Q: How can a nanobody grip a helical surface that mixes greasy side chains with charged ones, covering the former without leaving the latter short of partners? The target is an archaeal adenosylmethionine decarboxylase.

Target sequence: MLNSHGSHILVDYTGFFPSAKDIGQLLLSIMEEAIDNSDARRVHSHVEIFDGVISPPGFAAAVLLDESHLTAHCYSDKGWLAIDCFTCGGTNAESIIDEIHQRLLTLSPEIKLEKRTTASRFLHGGE

Starting nanobody: QVQLQESGGGLVQPGGSLRLSCAASGFTLSKYMMSWVRQAPGEGREWVSSIISKNDKTYYADSVKGRFTIARDNVKNTLYLLMDSLKSDDTAVYYCARVGLSAENGPFTYWGQGTQVTVSS

A model of the two together, with the target as the first chain:
């Protein structure tokens, strides 16, 4: 039997078509606020906006936490949004993901959650 | 108990202006992301504007950008939506919302009762 020291929640959305050109910056702000409302310590954050010239239009956002991370990736032209939250120790990844989900519903009421997966991480034998 | 009460709606001609207010009680408004959402008759909800608690950054739907301004007064614990250059398409019931953070046994999102804005010539 393996022990676990981490939790990883992955969520996939479709129908994410917000009508705001700086939606990537807004989503990063939402992610930062969700982390700051949790027990986690935010270390660094960044969002990269893709205008469709080299990469498909969308964004990639990441927040580094003390020993953890929260990321989001969006294909704006397809309405696809994927978010993952990896936490270690006592930080509650479910609470962080739940807060972000509610904010997405406010911004994009027709968004559809296609799948939510939880995985145990840092599996080890124990003793 | 968390409560939000909108006011300031009314009838206005195209090109006119209104200021909506949302009085908050039961919580400190500046600690939460606050949003304005509107719903026209027979339509779904449409996000209008948000203000982020940590850095006071403001965001707007493309349909209102440049015409609407979200603001808050932390002394009065009140959220505002300043609406300029109003169009008939802006006719809706406007709701303010506190978004995020589960309050113990309460919902993640709290809504006000709404205030009607009607833009007609």
């Amino acid at each position: 039997m393996l022990n676990s020291h981490g939790s990883h929640i992955l969520v996939d959305y479709t129908g994410f078509f917000p009508s705001a050109k700086d939606i990537g910056q807004l989503l990063l702000s939402i992610m930062e606020e969700a982390i700051d409302n949790s027990d986690a310590r935010r270390v660094h954050s960044h969002v990269e906006i893709f205008d469709g010239v080299i990469s498909p239009p969308g964004f990639a956002a990441a927040v580094l936490l003390d020993e953890s991370h929260l990321t989001a990736h969006c294909y704006s032209d397809k309405g696809w949004l994927a978010i993952d939250c990896f936490t270690c120790g006592g930080t509650n990844a479910e609470s962080i993901i739940d807060e972000i989900h509610q904010r997405l519903l406010t911004l994009s009421p027709e968004i559809k959650l296609e799948k939510r997966t939880t995985a145990s991480r840092f599996l080890h034998g124990g003793e | 108990q968390v409560q939000l009460q909108e006011s300031g709606g009314g009838l206005v001609q195209p090109g006119g202006s209104l200021r909506l207010s949302c009085a908050a009680s039961g919580f400190t408004l500046s600690k939460y992301m606050m949003s304005w959402v509107r719903q026209a008759p027979g339509e779904g909800r449409e996000w209008v504007s948000s203000i982020i608690s940590k850095n006071d950054k403001t965001y707007y739907a493309d349909s209102v950008k440049g015409r609407f301004t979200i603001a808050r007064d932390n002394v009065k614990n009140t959220l505002y939506l300043l609406m300029d250059s109003l169009k008939s398409d802006d006719t809706a019931v406007y709701y303010c919302a506190r978004v995020g953070l589960s309050a113990e046994n309460g919902p993640f999102t709290y809504w006000g009762q709404g205030t009607q804005v009607t833009v007609s010539s």

A: Every structure and binding effect here is computed, and none of these binders has been made or assayed. Numbering runs sequentially along each chain, with no antibody scheme. All replacements are in the binder, and each variant is built on and compared with the current lead, initially the starting design.

Q: Would one expect p.Ile52Lys/p.Leu101Asn, in CDR2 and CDR3, to lower the predicted affinity?

A: Yes, weaker binding is predicted. Two hydrophobic side chains turn polar, but neither this variant nor the start has a reliable placement on the target, so contacts cannot explain the decline.

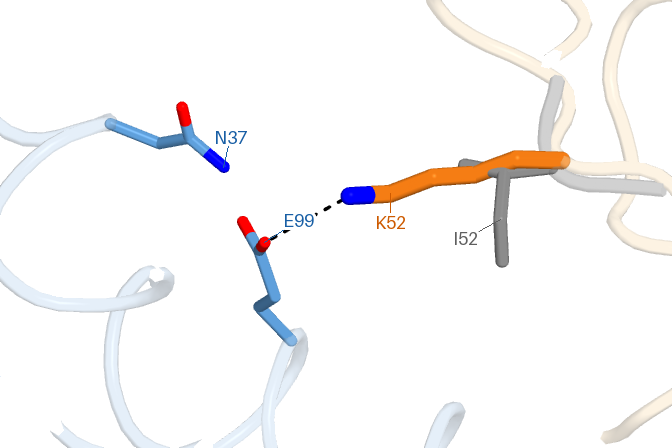
p.Ile52Lys near target Asn37 and Glu99, with the old binder overlaid on the new pose, the old side chain gray, the new orange and target residues blue. The close-ups each come from a single predicted structure, whose polar contacts are dashed; only those that persist from model to model count as bonds in the text.

Q: Does p.Tyr32Gly/p.Tyr59Ala strengthen the binder's hold?

A: Yes, predicted binding is far stronger, and this becomes the current lead. A defined pose emerges, with Gly32 in CDR1 grazing target Glu33 and Arg103, and Ala59 in CDR2 resting on target Leu26. Removing a bulky ring may let the surfaces meet, though neither replacement is tested alone.

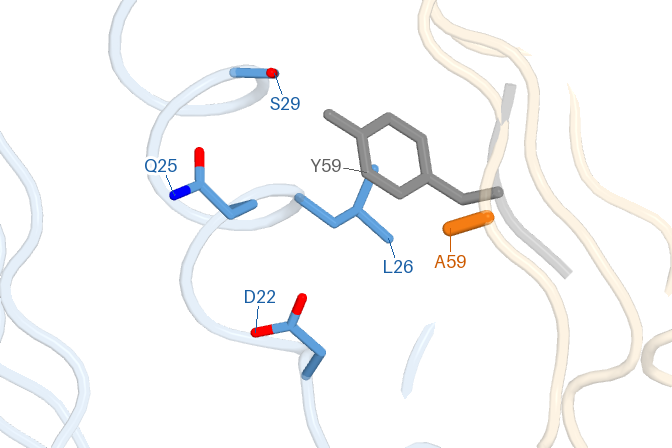
p.Tyr59Ala beside target Asp22, Gln25, Leu26 and Ser29.

Q: Keep or toss p.Gly32Tyr/p.Phe108Tyr?

A: Toss; modelled binding is far worse. The lead's Gly32 and its CDR3 Phe108, near target Gln102, make only faint contact, yet the variant has no dependable pose. Sharing that problem with the start casts suspicion on Tyr32.

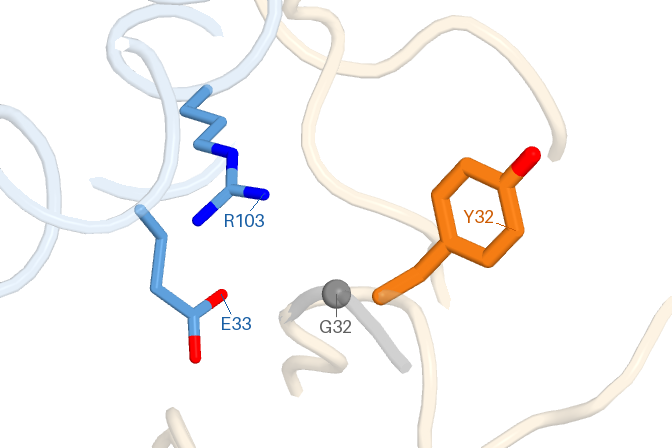
p.Gly32Tyr overlaid on the earlier pose, with target Glu33 and Arg103.

Q: Is p.Ala97Ser/p.Val99Gln/p.Thr109Ser, all in CDR3, better, worse or a tie?

A: Better, by prediction, and all three carry forward. Where Val99 lies against target Gln102 and Arg103, Gln99 makes a backbone hydrogen bond to Arg103 and also hydrogen-bonds to target Thr106. Binder Leu101 gains contact with target Glu99. These gains may outweigh the costs: Ser97 loosens against target Thr106, binder Ser35 loses its bond there, and Ser109 gives up threonine's bonds to target Gln102.

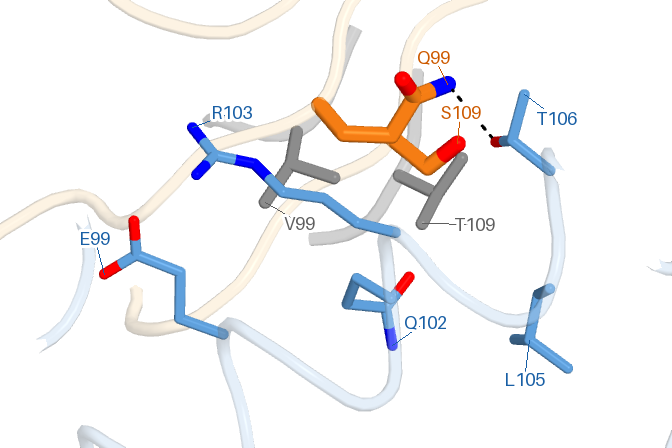
p.Val99Gln/p.Thr109Ser with target Glu99, Gln102, Arg103, Leu105 and Thr106.

Q: Does p.Gly32Lys/p.Met33Asp/p.Ser50Val improve complementarity?

A: No, computed binding worsens sharply, with no trustworthy pose. In the lead, CDR1 Met33 covers target Ile30 and Arg103, while CDR2 Ser50 skims target Leu26 and Leu107. A short, charged aspartate probably suits that greasy spot poorly, though added bulk at 32 or 50 could contribute.

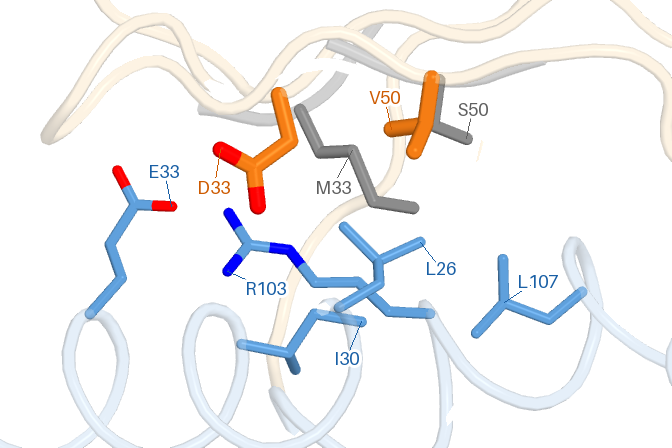
p.Met33Asp/p.Ser50Val overlaid on the earlier pose, with target Leu26, Ile30, Glu33, Arg103 and Leu107.

Q: Should one expect p.Ile52Asn/p.Ala59Lys to bind less well?

A: Yes, much weaker binding is expected, and the placement becomes uncertain. Ile52 sits against target Leu26, Ser29 and Ile30, and Ala59 shares that leucine. An amide and a charge plausibly make a poor cover for this largely hydrophobic patch.

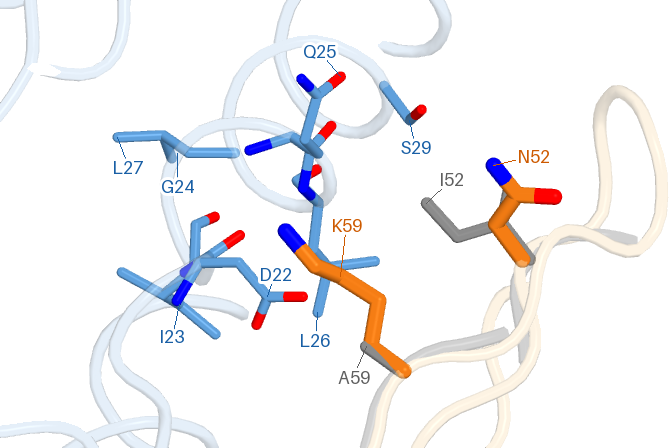
p.Ile52Asn/p.Ala59Lys overlaid on the earlier pose, with target Asp22 through Leu27 and Ser29.

Q: Does p.Ser35Gln/p.Ala59Tyr/p.Ser109Asn tighten the grip?

A: No, predicted binding gets far weaker. The lead's Ser35 in CDR1 and Ser109 only brush target Thr106 and Gln102, respectively, while Ala59 meets target Leu26. All three grow, so crowding is possible, but without a credible pose the cause stays open.

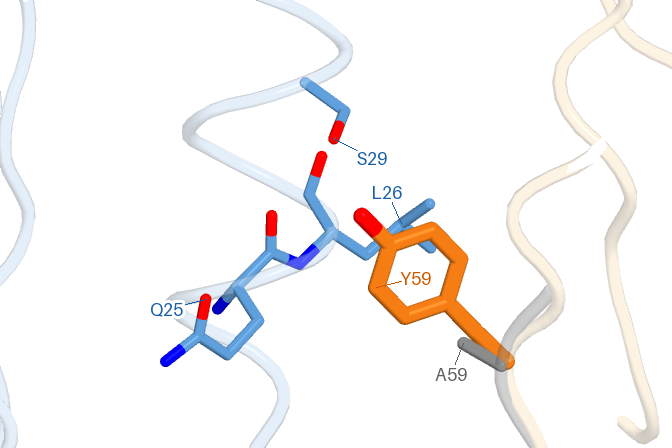
p.Ala59Tyr overlaid on the earlier pose, with target Gln25, Leu26 and Ser29.

Q: And p.Ala59Tyr/p.Gln99Val: keep or toss?

A: Either; modelled binding is about the same, so the current lead stays. Tyr59 extends beyond target Leu26 to Asp22 and Gln25 and hydrogen-bonds to target Ser29, while Val99 gives up glutamine's bonds to target Arg103 and Thr106. Gains and losses may cancel. Evidently tyrosine can fit at 59, at least in this setting.

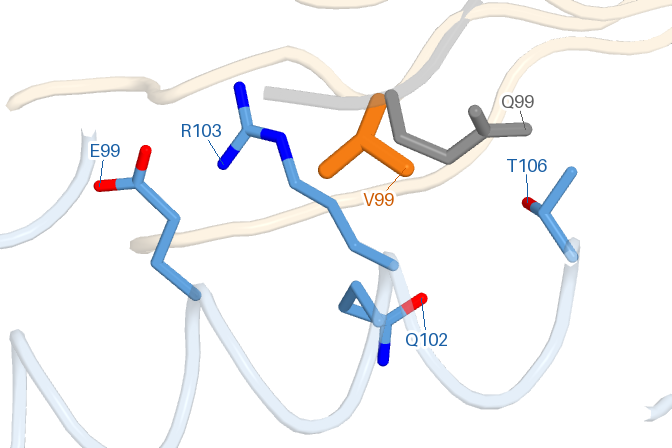
p.Gln99Val with target Glu99, Gln102, Arg103 and Thr106.

Q: How would you tag p.Ser50Met/p.Leu101Tyr: better, worse or tie?

A: A predicted tie, and neither is retained. Met50 settles against target Leu107, and Tyr101 adds target Asp98 to leucine's contacts with Ser95 and Glu99. However, binder Trp47 and Lys57 lose target Ala20 and Gln25, respectively, perhaps offsetting the extra packing.

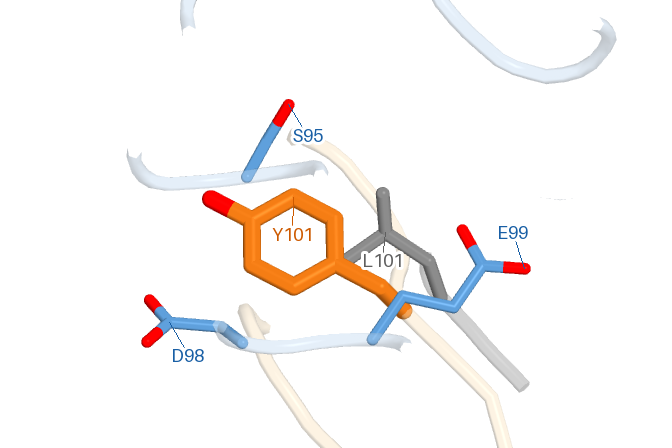
p.Leu101Tyr with target Ser95, Asp98 and Glu99.

Q: Does p.Ser50Thr/p.Lys54Arg make a better match to the target?

A: No, computed binding is essentially unchanged, and so is the current lead. Thr50 rests on target Leu26. In CDR2, Arg54 keeps lysine's salt bridge to target Asp36 and adds one to Glu32, but lies near target Arg42. That repulsion, with lost packing at target Ile30 and Gln25, may cancel the benefit.

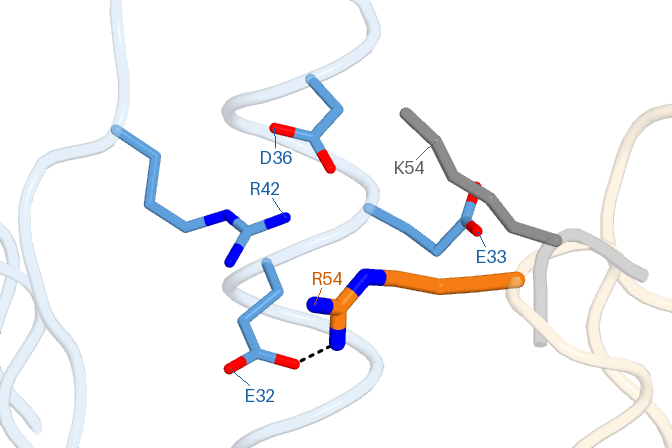
p.Lys54Arg with target Glu32, Glu33, Asp36 and Arg42.

Q: Is p.Gln99Val/p.Leu101Pro/p.Ser109Thr expected to bind less well than the current lead?

A: No, better binding is predicted, and this becomes the current lead. Val99 lies against target Gln102 and Arg103, this time keeping the backbone bond to Arg103, and Thr109 regains a hydrogen bond to Gln102. Pro101 trades target Ser95 and Glu99 for Asn37, while binder Ser102 gains a backbone bond to Glu99. Proline may stiffen the loop usefully, but its effect is not isolated.

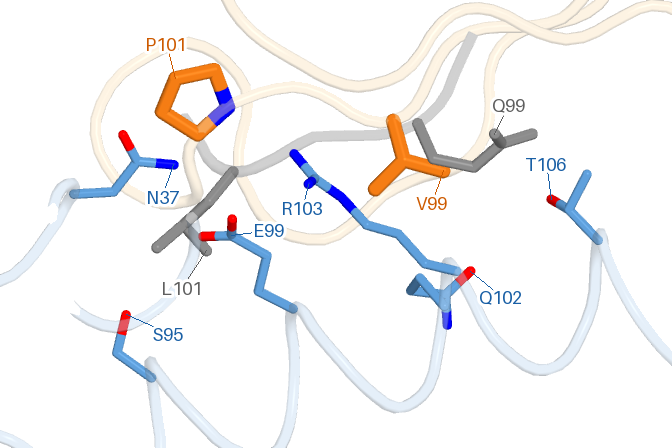
p.Gln99Val/p.Leu101Pro with target Asn37, Ser95, Glu99, Gln102, Arg103 and Thr106.

Q: Does p.Ser50Thr/p.Phe108Leu strengthen the hold?

A: Yes, it strengthens predicted binding, and both carry forward. Two glancing contacts become real packing: Thr50 against target Leu26, and Leu108 against target Asp98 and Gln102. Binder Ser102 also picks up target Ser95. Threonine adds a methyl group, and leucine may nestle against the helix more easily than a rigid ring; either could contribute.

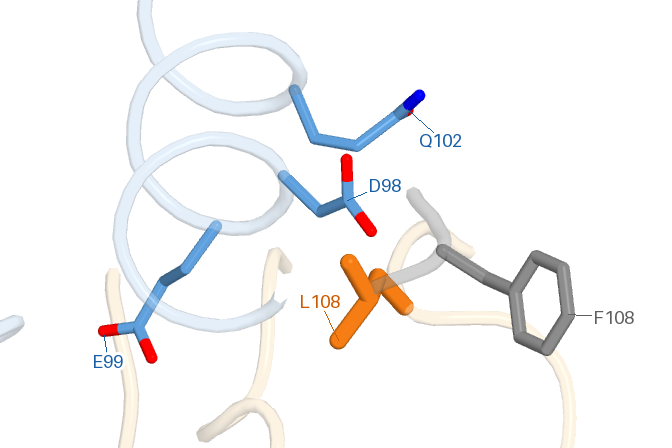
p.Phe108Leu with target Asp98, Glu99 and Gln102.

Q: Keep or toss p.Met33Tyr/p.Ser35His/p.Gly100Tyr?

A: Toss; expected binding falls steeply. Tyr33 meets target Glu33 and Arg103 but abandons methionine's contacts with Ile30 and Thr106. His35 leans on that threonine, while CDR3 Tyr100 finds no stable partner. Binder Lys54 and Val99 lose their backbone bonds, suggesting that the added rings disturb how the loops sit.

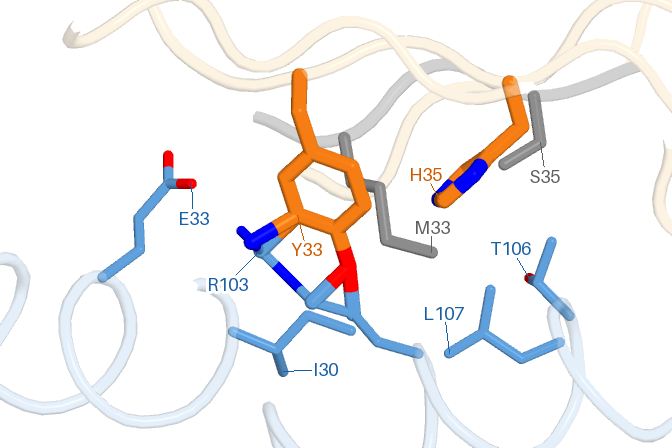
p.Met33Tyr/p.Ser35His with target Ile30, Glu33, Arg103, Thr106 and Leu107.

Q: Better, worse or tie for p.Met33Gly/p.Val99Leu?

A: Far worse, as modelled. Gly33 has no lasting contact, and the binder shifts, with Leu99 against target His101 instead of Gln102 and Arg103. Methionine spans two target helices, so its removal may take away an anchor, although the larger leucine could also displace the binder.

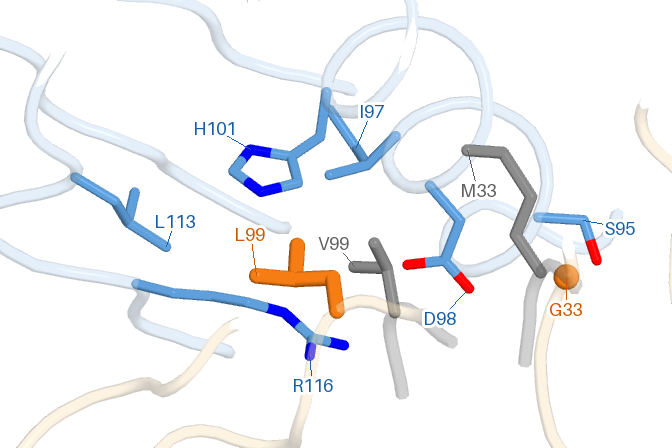
p.Met33Gly/p.Val99Leu, with the old binder overlaid on the new pose, near target Ser95, Ile97, Asp98 and His101.

Q: Does p.Thr50Asp/p.Lys54Tyr/p.Ser102Asn improve the fit?

A: No, predicted binding worsens greatly, and no convincing pose remains. Asp50 brings charge to a position facing target Leu26, Tyr54 cannot keep the salt bridge to target Asp36, and Asn102 may upset serine's hydrogen bonds to target Glu99. Any of these could be responsible.

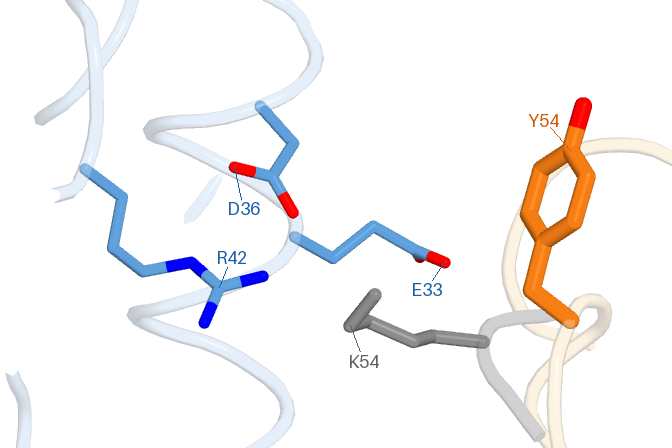
p.Lys54Tyr overlaid on the earlier pose, with target Glu33, Asp36 and Arg42.

Q: Would you expect p.Gly32Arg/p.Ser102Tyr to bind less well?

A: Yes, far weaker binding is expected. Despite its charge, Arg32 only grazes target Glu33 and Asn37. Tyr102 lies against target Ser95 and Asp98 but forfeits the bonds to Glu99, and binder Lys54 loses its backbone bond to target Glu33. The new packing seems a poor substitute.

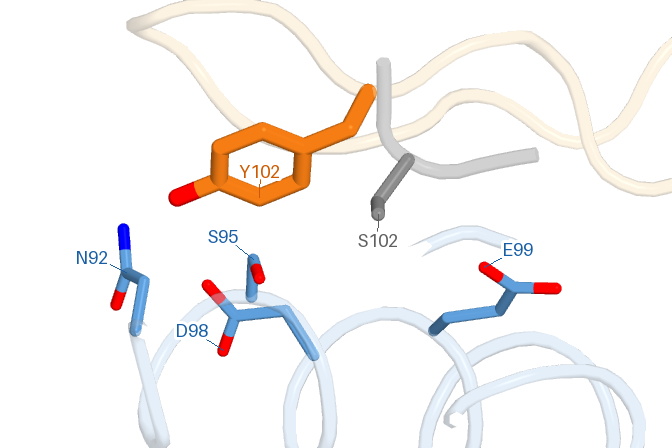
p.Ser102Tyr with target Asn92, Ser95, Asp98 and Glu99.

Q: Does p.Ser35His/p.Ala59Trp give a firmer hold?

A: No, computed binding gets weaker. His35 presses closer to target Thr106, and Trp59 adds target Asp22 and Gln25 to alanine's Leu26 contact. Yet binder Met33, Arg45 and Trp47 lose target Thr106, Pro109 and Ile23, respectively. Local gains may come at the expense of the wider fit.

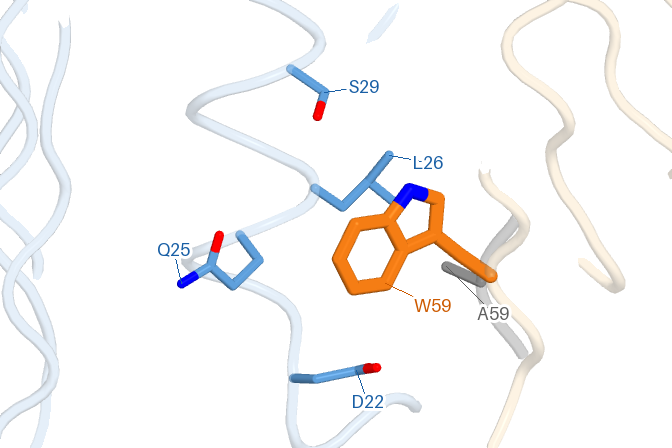
p.Ala59Trp with target Asp22, Gln25, Leu26 and Ser29.

Q: Keep or toss p.Ile52His/p.Lys54Gly/p.Leu108Ile?

A: Toss; predicted binding is far worse, with no reliable placement. His52 is more polar than the isoleucine facing target Leu26, Gly54 removes the charge paired with target Asp36, and Ile108 moves a side-chain branch beside target Asp98 and Gln102. Their effects cannot be separated.

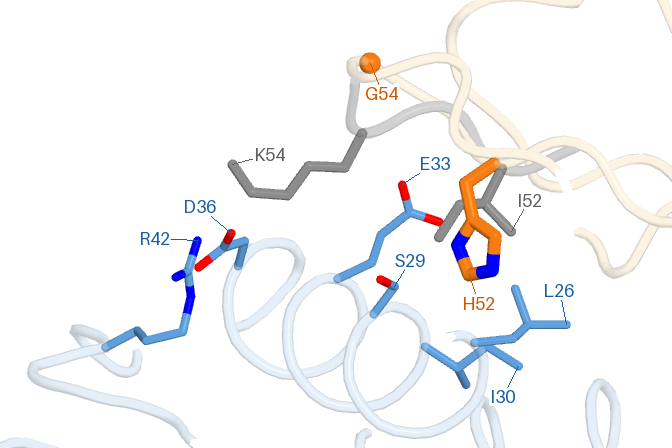
p.Ile52His/p.Lys54Gly overlaid on the earlier pose, with target Leu26, Ser29, Ile30, Glu33, Asp36 and Arg42.

Q: Which design ranks best overall?

A: The one carrying p.Tyr32Gly/p.Ser50Thr/p.Tyr59Ala/p.Ala97Ser/p.Leu101Pro/p.Phe108Leu relative to the start. Its predicted binding is far better, and its interface is modelled with confidence.

Its sequence: QVQLQESGGGLVQPGGSLRLSCAASGFTLSKGMMSWVRQAPGEGREWVSTIISKNDKTAYADSVKGRFTIARDNVKNTLYLLMDSLKSDDTAVYYCSRVGPSAENGPLTYWGQGTQVTVSS

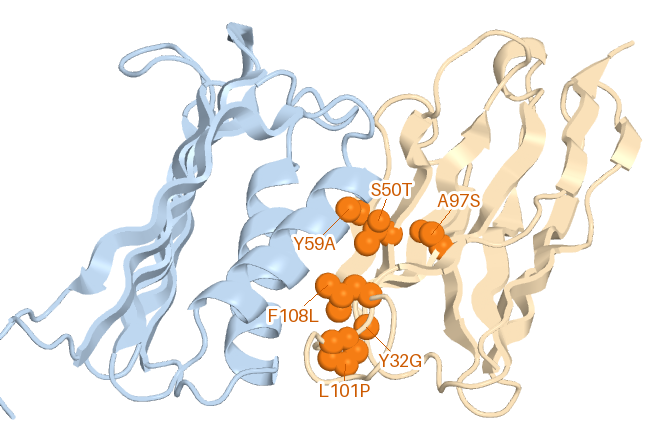
The whole final complex, target pale blue and binder pale orange, with side chains that differ from the start as orange spheres.

Q: What does this target want from a binder?

A: The predictions favor moderately sized, largely nonpolar side chains at the center: Met33 across target Ile30, Arg103 and Thr106; Thr50, Ile52 and Ala59 around target Leu26; Val99 and Leu108 beside target Gln102; and Pro101 on target Asn37. The framework contributes too, with Trp47 covering target Ala20, Ile23, Thr106 and Leu107.

Around that center, they favor positive charges and small hydroxyl groups. Binder Lys54 and Lys65 pair with target Asp36 and Asp22, while Ser53, Ser102 and Thr109 hydrogen-bond to target Glu33, Glu99 and Gln102, respectively.

Because replacements come in groups, rules for single positions remain inferences. Still, the predictions favor keeping binder positions 32, 35 and 100 small, and avoiding polar replacements at 52, loss of Met33 or loss of the charge at 54. Positions 50, 59 and 101 can accommodate larger side chains, but extra contact there brings no predicted gain when the binder lets go elsewhere.